Engineer: The target is a SnoaL-like domain-containing protein from Bacteroidota, and the starting binder is an 85-residue minibinder.

Target sequence: MSTKCYIILLMMITTFSCSEEKKKDSIDVNAITKEVTEVFDDYVNQVNSKGINGVDFYFSKDSRFYWIEDGIKQYPNRDSLLNAIEAFYPTVKTINLKASKVDVEVLDSNTVMLYVEYVEDISLNAGYAFTLDGAMTILTVKEDSSWKFLIGHSSIKKPRGNY

Starting binder sequence: LKLTPEELEEGKKVIFAVLEEYREELGPEDVEYTMEMVRKSPAFAEELYELVKILLSLAEKAGFSIPTVLDMLQQGVPNVEERVA

Predicted starting complex, target first:
Amino acid sequence: MSTKCYIILLMMITTFSCSEEKKKDSIDVNAITKEVTEVFDDYVNQVNSKGINGVDFYFSKDSRFYWIEDGIKQYPNRDSLLNAIEAFYPTVKTINLKASKVDVEVLDSNTVMLYVEYVEDISLNAGYAFTLDGAMTILTVKEDSSWKFLIGHSSIKKPRGNY
Amino acid sequence: LKLTPEELEEGKKVIFAVLEEYREELGPEDVEYTMEMVRKSPAFAEELYELVKILLSLAEKAGFSIPTVLDMLQQGVPNVEERVA
């Protein structure tokens, strides 16, 4: 009886020594949240300056990149998104992106989920103007000491006249 | 005014095709109003055709989703009315 108890206790002591998992979960959530919020704010400023050449910096070059827009994987890779932006911006007279809400969920030291609510006012060179009101979630990853957008899902709010 | 009569008739056909295909998404009453404006006003038809061409190009070349293009179209009809008034 006593010998069996010592063996079981010894095994529990060795499993207790494997608490190194706690070090892996030690992350500075506030610092990461600040860093990612600053990156997103910089992205918004870049969009609003009509600086299309600088916008590519924010999108991950990882081959797993994709972006869903309104229920469809409209941009299956980074180049398809950037080509679409390049095709769009010459038609734009003014653009003003405002984020009314930016929520940061830190998943680990290198991975964040952004939730964004936005309004984007677009005026075209042809004289038409539109407001896109929507939301997006963005899987954001740290790459080479900078945060990049890897996987996104954007959708507009239901347009007027939906019934 | 800028379009020949032939170009305008082709433009109207494109407009009607878009409005009918997306009738439910755009709202049947708004579609009927817009179609009537196209029939009655060559200036309205010409201006709306320019908007429709831009939106189709955004969808084709810039990857704008159909829901986004339809929302833009709904927003644009009042602007077209103001321009031709």

How does the starting design sit?

Analyst: Everything here, structures and binding effects alike, is computed; nothing has been measured in a laboratory. In the model, the binder lays helix 3, helix 4 and the loop between them against the target. Helix 3 brings E47, which hydrogen-bonds target Y128, then L51 and I54 against Y128, and L58 and A62 against F88. In the loop, the backbones of A62 and G63 hydrogen-bond target Y75, F64 covers F88, and S65 hydrogen-bonds D70. Helix 4 adds T68 on D70, M72 on F130 and L132, Q75 on F130 and the backbone of T131, and R83 on G127 and Y128.

Engineer: Round one is M72->D, in helix 4. How does it do?

Analyst: It scores far below the template, which stays as it is. M72 is a greasy side chain lying on target F130 and L132. With D72 the model no longer settles on a reliable placement. A likely reason is that a negative charge is poorly suited to a spot lined by nonpolar target residues.

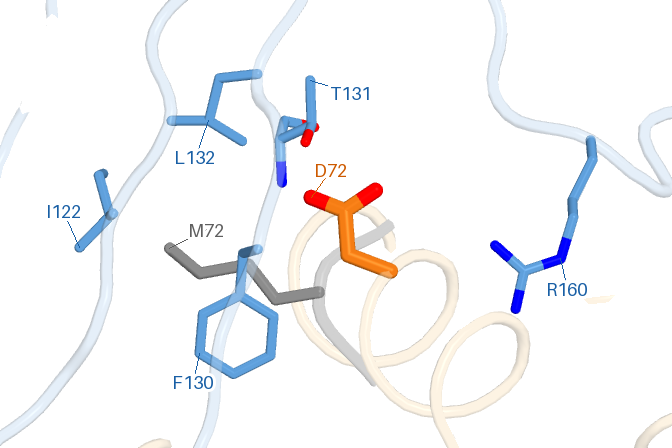
Close-up of M72->D, the variant laid onto the earlier design's pose, with the old side chain gray, the new one orange and target residues I122, F130, T131, L132 and R160 blue. In every panel, a dashed line is a polar contact in that particular model; only those that persist from model to model count as bonds in the text.

Engineer: Next is G63->K, in the loop after helix 3.

Analyst: This mutation is predicted to boost binding, so K63 joins the template. The backbone at 63 keeps its hydrogen bonds to target Q74 and Y75, and the new side chain also lies against Y75. Glycine has no side chain to offer, so the added contact probably helps. It comes although binder M72 loses its contact with L132.

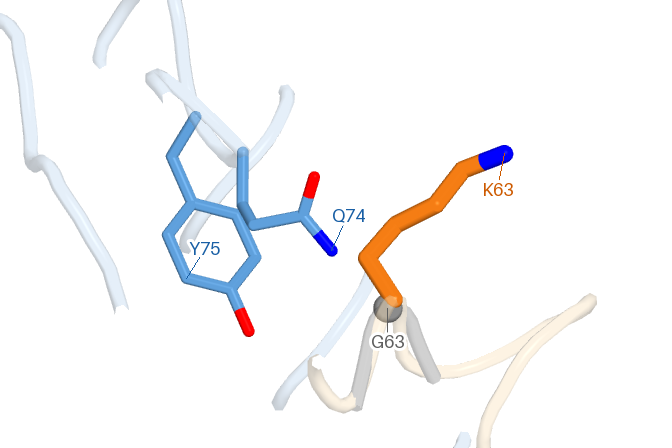
Close-up of G63->K with target residues Q74 and Y75.

Engineer: What about E47->D, in helix 3?

Analyst: It scores level with the template, which is kept. D47 holds both of E47's hydrogen bonds to target Y128, one from the backbone and one from the side chain, and also touches the ring. Nearby, E50 gains contact with Y128 while R83 loses it. The two acids share a charge and differ by one carbon, which fits so small an effect.

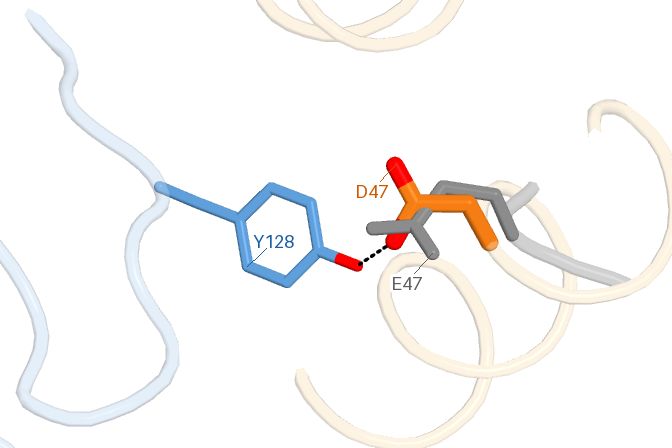
Close-up of E47->D with target residue Y128.

Engineer: And D71->Y, in helix 4?

Analyst: No real difference is expected, and the template stands. D71 rests on target I156; Y71 keeps that contact and adds L132. A large aromatic ring suits these nonpolar neighbors better than a charge does, yet the extra contact earns no predicted gain by itself.

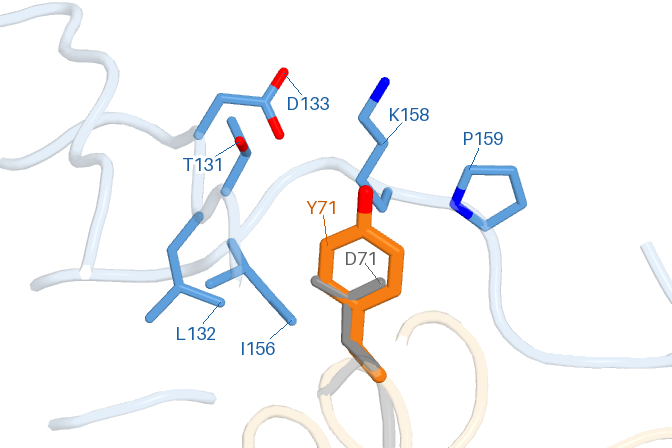
Close-up of D71->Y with target residues T131, L132, D133, I156, K158 and P159.

Engineer: N79->Q is next, further along helix 4.

Analyst: It is expected to hurt badly, and the template is unchanged. N79 only grazes target A129, and Q79 leaves the model without a trustworthy placement. The side chain has the same amide and is just one carbon longer, so the contacts don't explain so large a drop.

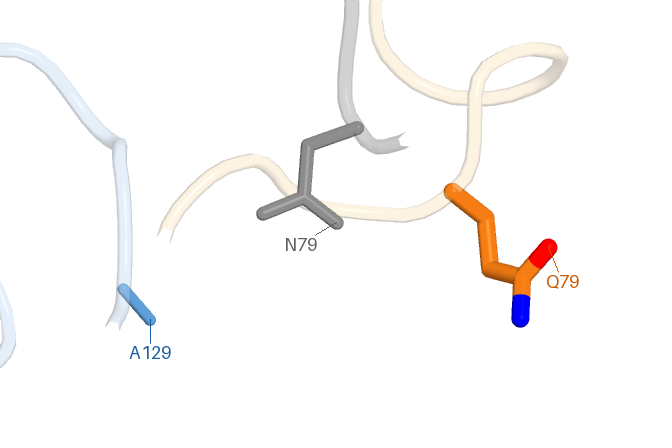
Close-up of N79->Q, the variant laid onto the earlier design's pose, with target residue A129.

Engineer: This round combines three mutations, L51->Y/K63->I/D71->A.

Analyst: Together they score far below the template, so none is kept. Y51 still meets target Y128 but loses F130. I63 turns to A84, A87 and F88, giving up Y75's side-chain contact and the backbone bond to Q74. A71 hardly reaches I156. Around the loop, A62 loses its contact with F88, and S65 loses its side-chain hydrogen bond to D70. The combined damage is plausible, but no single mutation can be blamed.

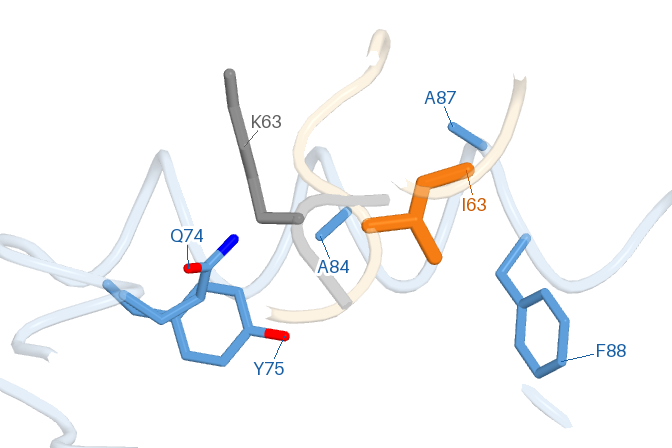
Close-up of K63->I with target residues Q74, Y75, A84, A87 and F88.

Engineer: How does A62->V fare, at the end of helix 3?

Analyst: Binding is predicted to diminish sharply, and A62 stays. This alanine lies on target F88 while its backbone hydrogen-bonds Y75. For V62 the model finds no dependable placement. Valine is bulkier, so there may be too little room for it here.

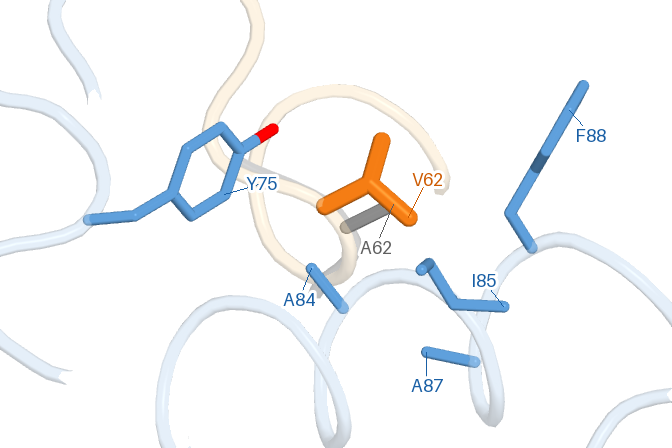
Close-up of A62->V, the variant laid onto the earlier design's pose, with target residues Y75, A84, I85, A87 and F88.

Engineer: Now E21->K/L58->F/R83->K, spread over helices 1, 3 and 4.

Analyst: The trio falls far below the template, which carries on unchanged. F58 reaches more of the target than L58 did, adding T91 and L124 to F88. But the binder shifts, K83 loses R83's contact with Y128, and E47's side chain and A62's backbone lose their hydrogen bonds. Position 21 has no lasting contact either way. The new aromatic contacts evidently don't make up for the rest, though the shares can't be separated.

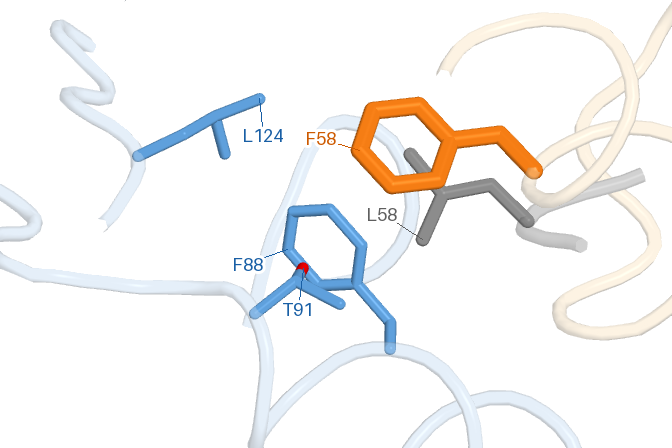
Close-up of L58->F with target residues F88, T91 and L124.

Engineer: Then R83->K alone, near the end of helix 4?

Analyst: Alone, it is still predicted to diminish binding greatly, and R83 remains. Arginine lies on target Y128, whereas with K83 the placement becomes unreliable. Both side chains are positively charged, so charge alone seems not to be enough; arginine's larger, flat end group may matter against the tyrosine ring.

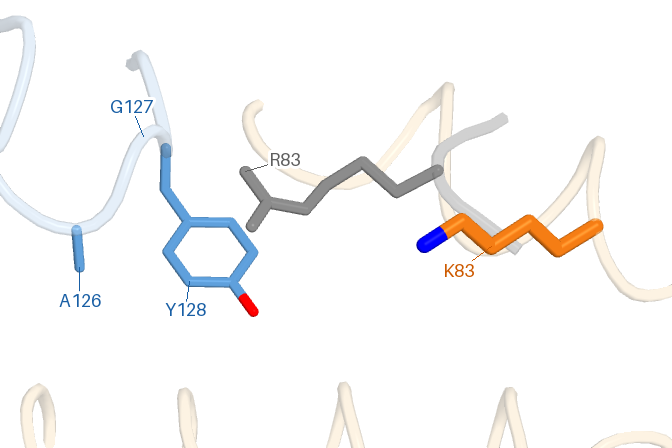
Close-up of R83->K, the variant laid onto the earlier design's pose, with target residues A126, G127 and Y128.

Engineer: Round ten is E24->D/K61->W/N79->D, in helices 1, 3 and 4.

Analyst: This set scores far below the template, and nothing carries over. W61 gains target F88, where K61 only brushed A84 and A87. Meanwhile the binder moves, K63's backbone loses its bonds to Q74 and Y75, and D79 loses the faint touch on A129. Position 24 makes no steady contact before or after. Perhaps the large tryptophan disturbs the neighboring loop, but the mutations aren't tested separately.

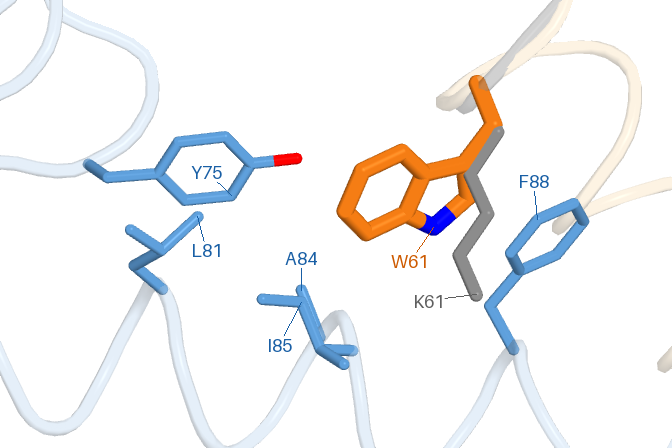
Close-up of K61->W, the old binder laid onto the new pose, with target residues Y75, L81, A84, I85 and F88.

Engineer: What does L51->I do, in helix 3?

Analyst: It is expected to hurt a great deal, so L51 stays in the template. I51 still rests on target Y128 but no longer on F130. The two side chains are equally greasy and equal in size, so shape is the likelier issue, though one lost contact hardly accounts for the whole drop.

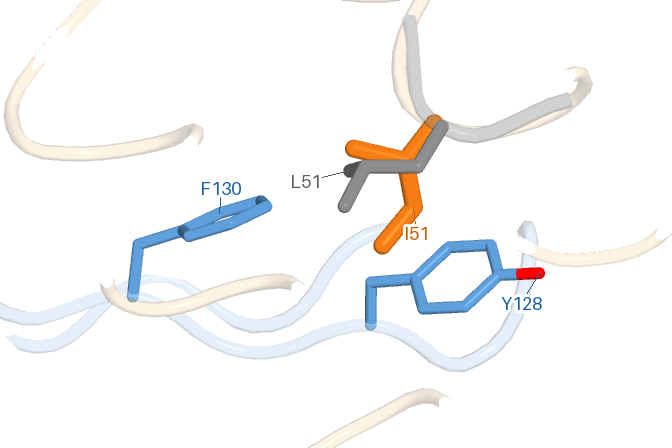
Close-up of L51->I with target residues Y128 and F130.

Engineer: The next combination is E25->R/F64->W/Q75->V, in helix 1, the loop and helix 4.

Analyst: It lands far below the template, which is retained. F64 covers target F88, Q75 touches F130 and hydrogen-bonds T131's backbone through its side chain, and E25 merely grazes R160. With all three replaced, no placement can be trusted. Valine cannot make Q75's side-chain hydrogen bond, which may contribute, but the blame stays shared.

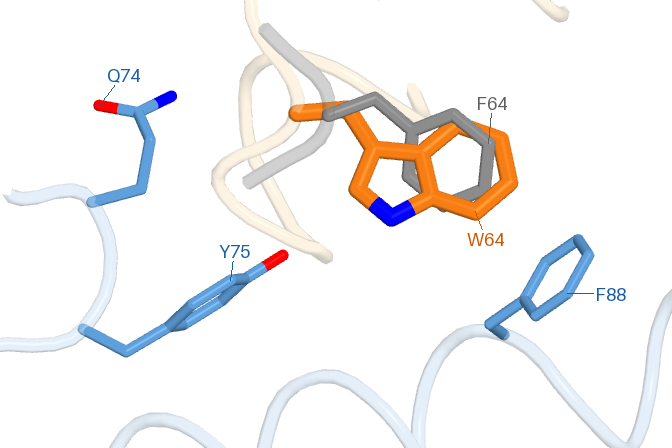
Close-up of F64->W, the variant laid onto the earlier design's pose, with target residues Q74, Y75 and F88.

Engineer: And E50->W/F64->W/Q75->S, in helix 3, the loop and helix 4?

Analyst: Again a large predicted loss, and the template holds. E50 has only a slight touch on target Y128, while F64 and Q75 hold F88, F130 and the backbone of T131. The model can't place this variant reliably. Serine is polar but much shorter than glutamine, so it may not reach as far; W64 and W50 could equally be at fault.

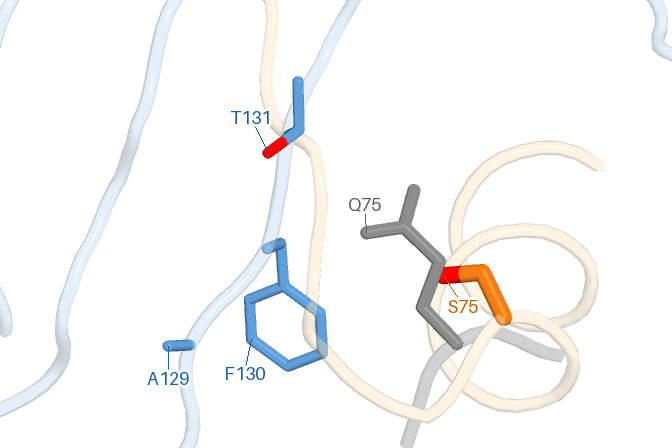
Close-up of Q75->S, the variant laid onto the earlier design's pose, with target residues A129, F130 and T131.

Engineer: What comes of E25->Y/L51->I/S65->K, in helix 1, helix 3 and the loop?

Analyst: Binding is predicted to diminish strongly, and the template is untouched. S65 hydrogen-bonds target D70, L51 rests on Y128 and F130, and E25 sits at the edge near R160. No firm placement emerges for the variant. I51 already does badly alone, so this round says little about K65, whose positive charge might otherwise seem suited to D70.

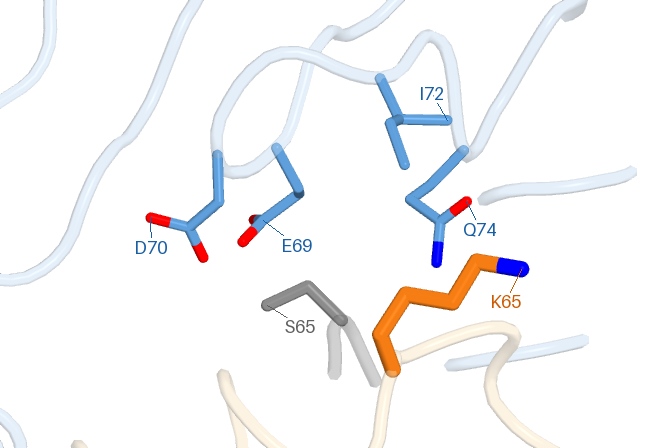
Close-up of S65->K, the variant laid onto the earlier design's pose, with target residues E69, D70, I72 and Q74.

Engineer: Now E47->D/D71->Y/R83->K, in helices 3 and 4.

Analyst: The result is far below the template, which stays. Y71 adds target L132 and P159 to I156, but D47 now barely meets Y128 and K83 has no lasting contact. D47 and Y71 are each neutral alone, while K83 alone is costly, so K83 is the likeliest source of the loss.

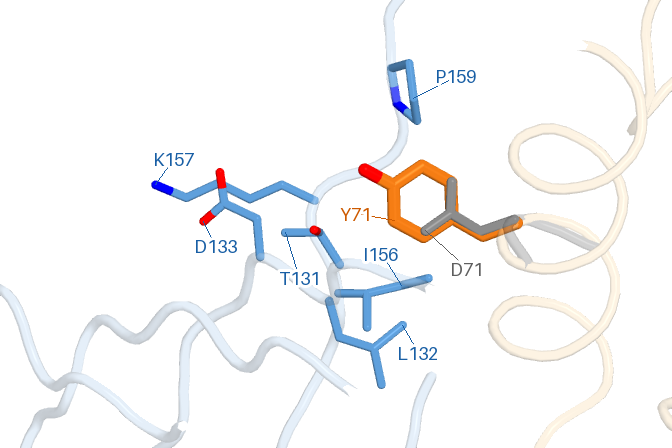
Close-up of D71->Y with target residues T131, L132, D133, I156, K157 and P159.

Engineer: And E24->D/D71->Y/N79->Q, in helices 1 and 4?

Analyst: This one scores above the template, and all three mutations are carried forward. Y71 spreads over target L132, I156, K158 and P159. Q79 touches Y128 and its side chain hydrogen-bonds A129's backbone, while nearby V80 gains Y128. D24 has no steady contact. The broader contact probably helps, but the credit belongs to the group: Y71 alone is neutral and Q79 alone does badly. Why Q79 works in this company is not clear from the contacts.

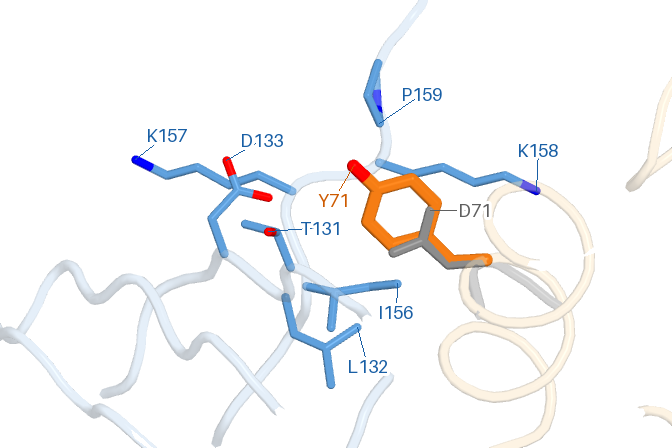
Close-up of D71->Y with target residues T131, L132, D133, I156, K157, K158 and P159.

Engineer: Which design finishes best, and what does this target want from a binder?

Analyst: The best is this last one, with D24, K63, Y71 and Q79. It is predicted to bind far better than the start, with a confident interface.

Final binder sequence: LKLTPEELEEGKKVIFAVLEEYRDELGPEDVEYTMEMVRKSPAFAEELYELVKILLSLAEKAKFSIPTVLYMLQQGVPQVEERVA

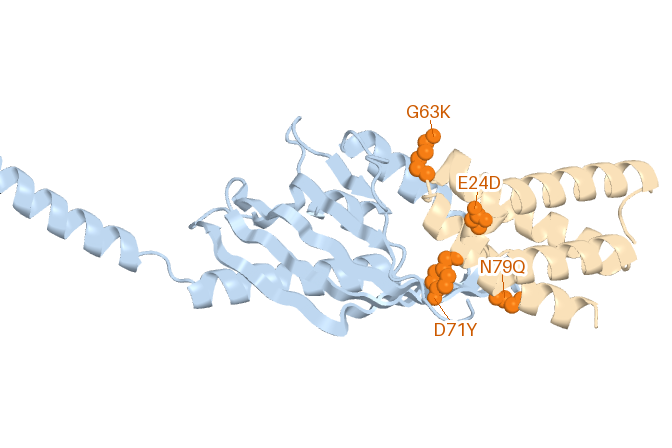
The whole final complex, target pale blue and binder pale orange, with the side chains that differ from the start as orange spheres.

Analyst: The predictions favor a greasy strip on helix 3 facing target Y128 and F88. Leucine is the safe choice at 51, since isoleucine fails even alone. The final L51 touches only Y128, so contact with F130 cannot be the whole story there. Position 62 wants to stay small, as alanine.

In the loop, K63 adds contact with Y75 while its backbone holds Q74 and Y75. F64 on F88 and S65 on D70 are worth keeping, though their replacements were tried only in groups.

On helix 4, position 72 wants a nonpolar side chain and no negative charge. Q75 bonds T131's backbone, but its replacements always came alongside W64. R83 should stay arginine: lysine loses alone and in both combinations. Position 47 accepts either acid when changed alone. Y71 and Q79 are favored together, with D24 present; neither is a proven gain alone.

What to avoid is a charge among the nonpolar contacts, extra bulk at 62, and the assumption that a similar side chain, or one more contact, is enough.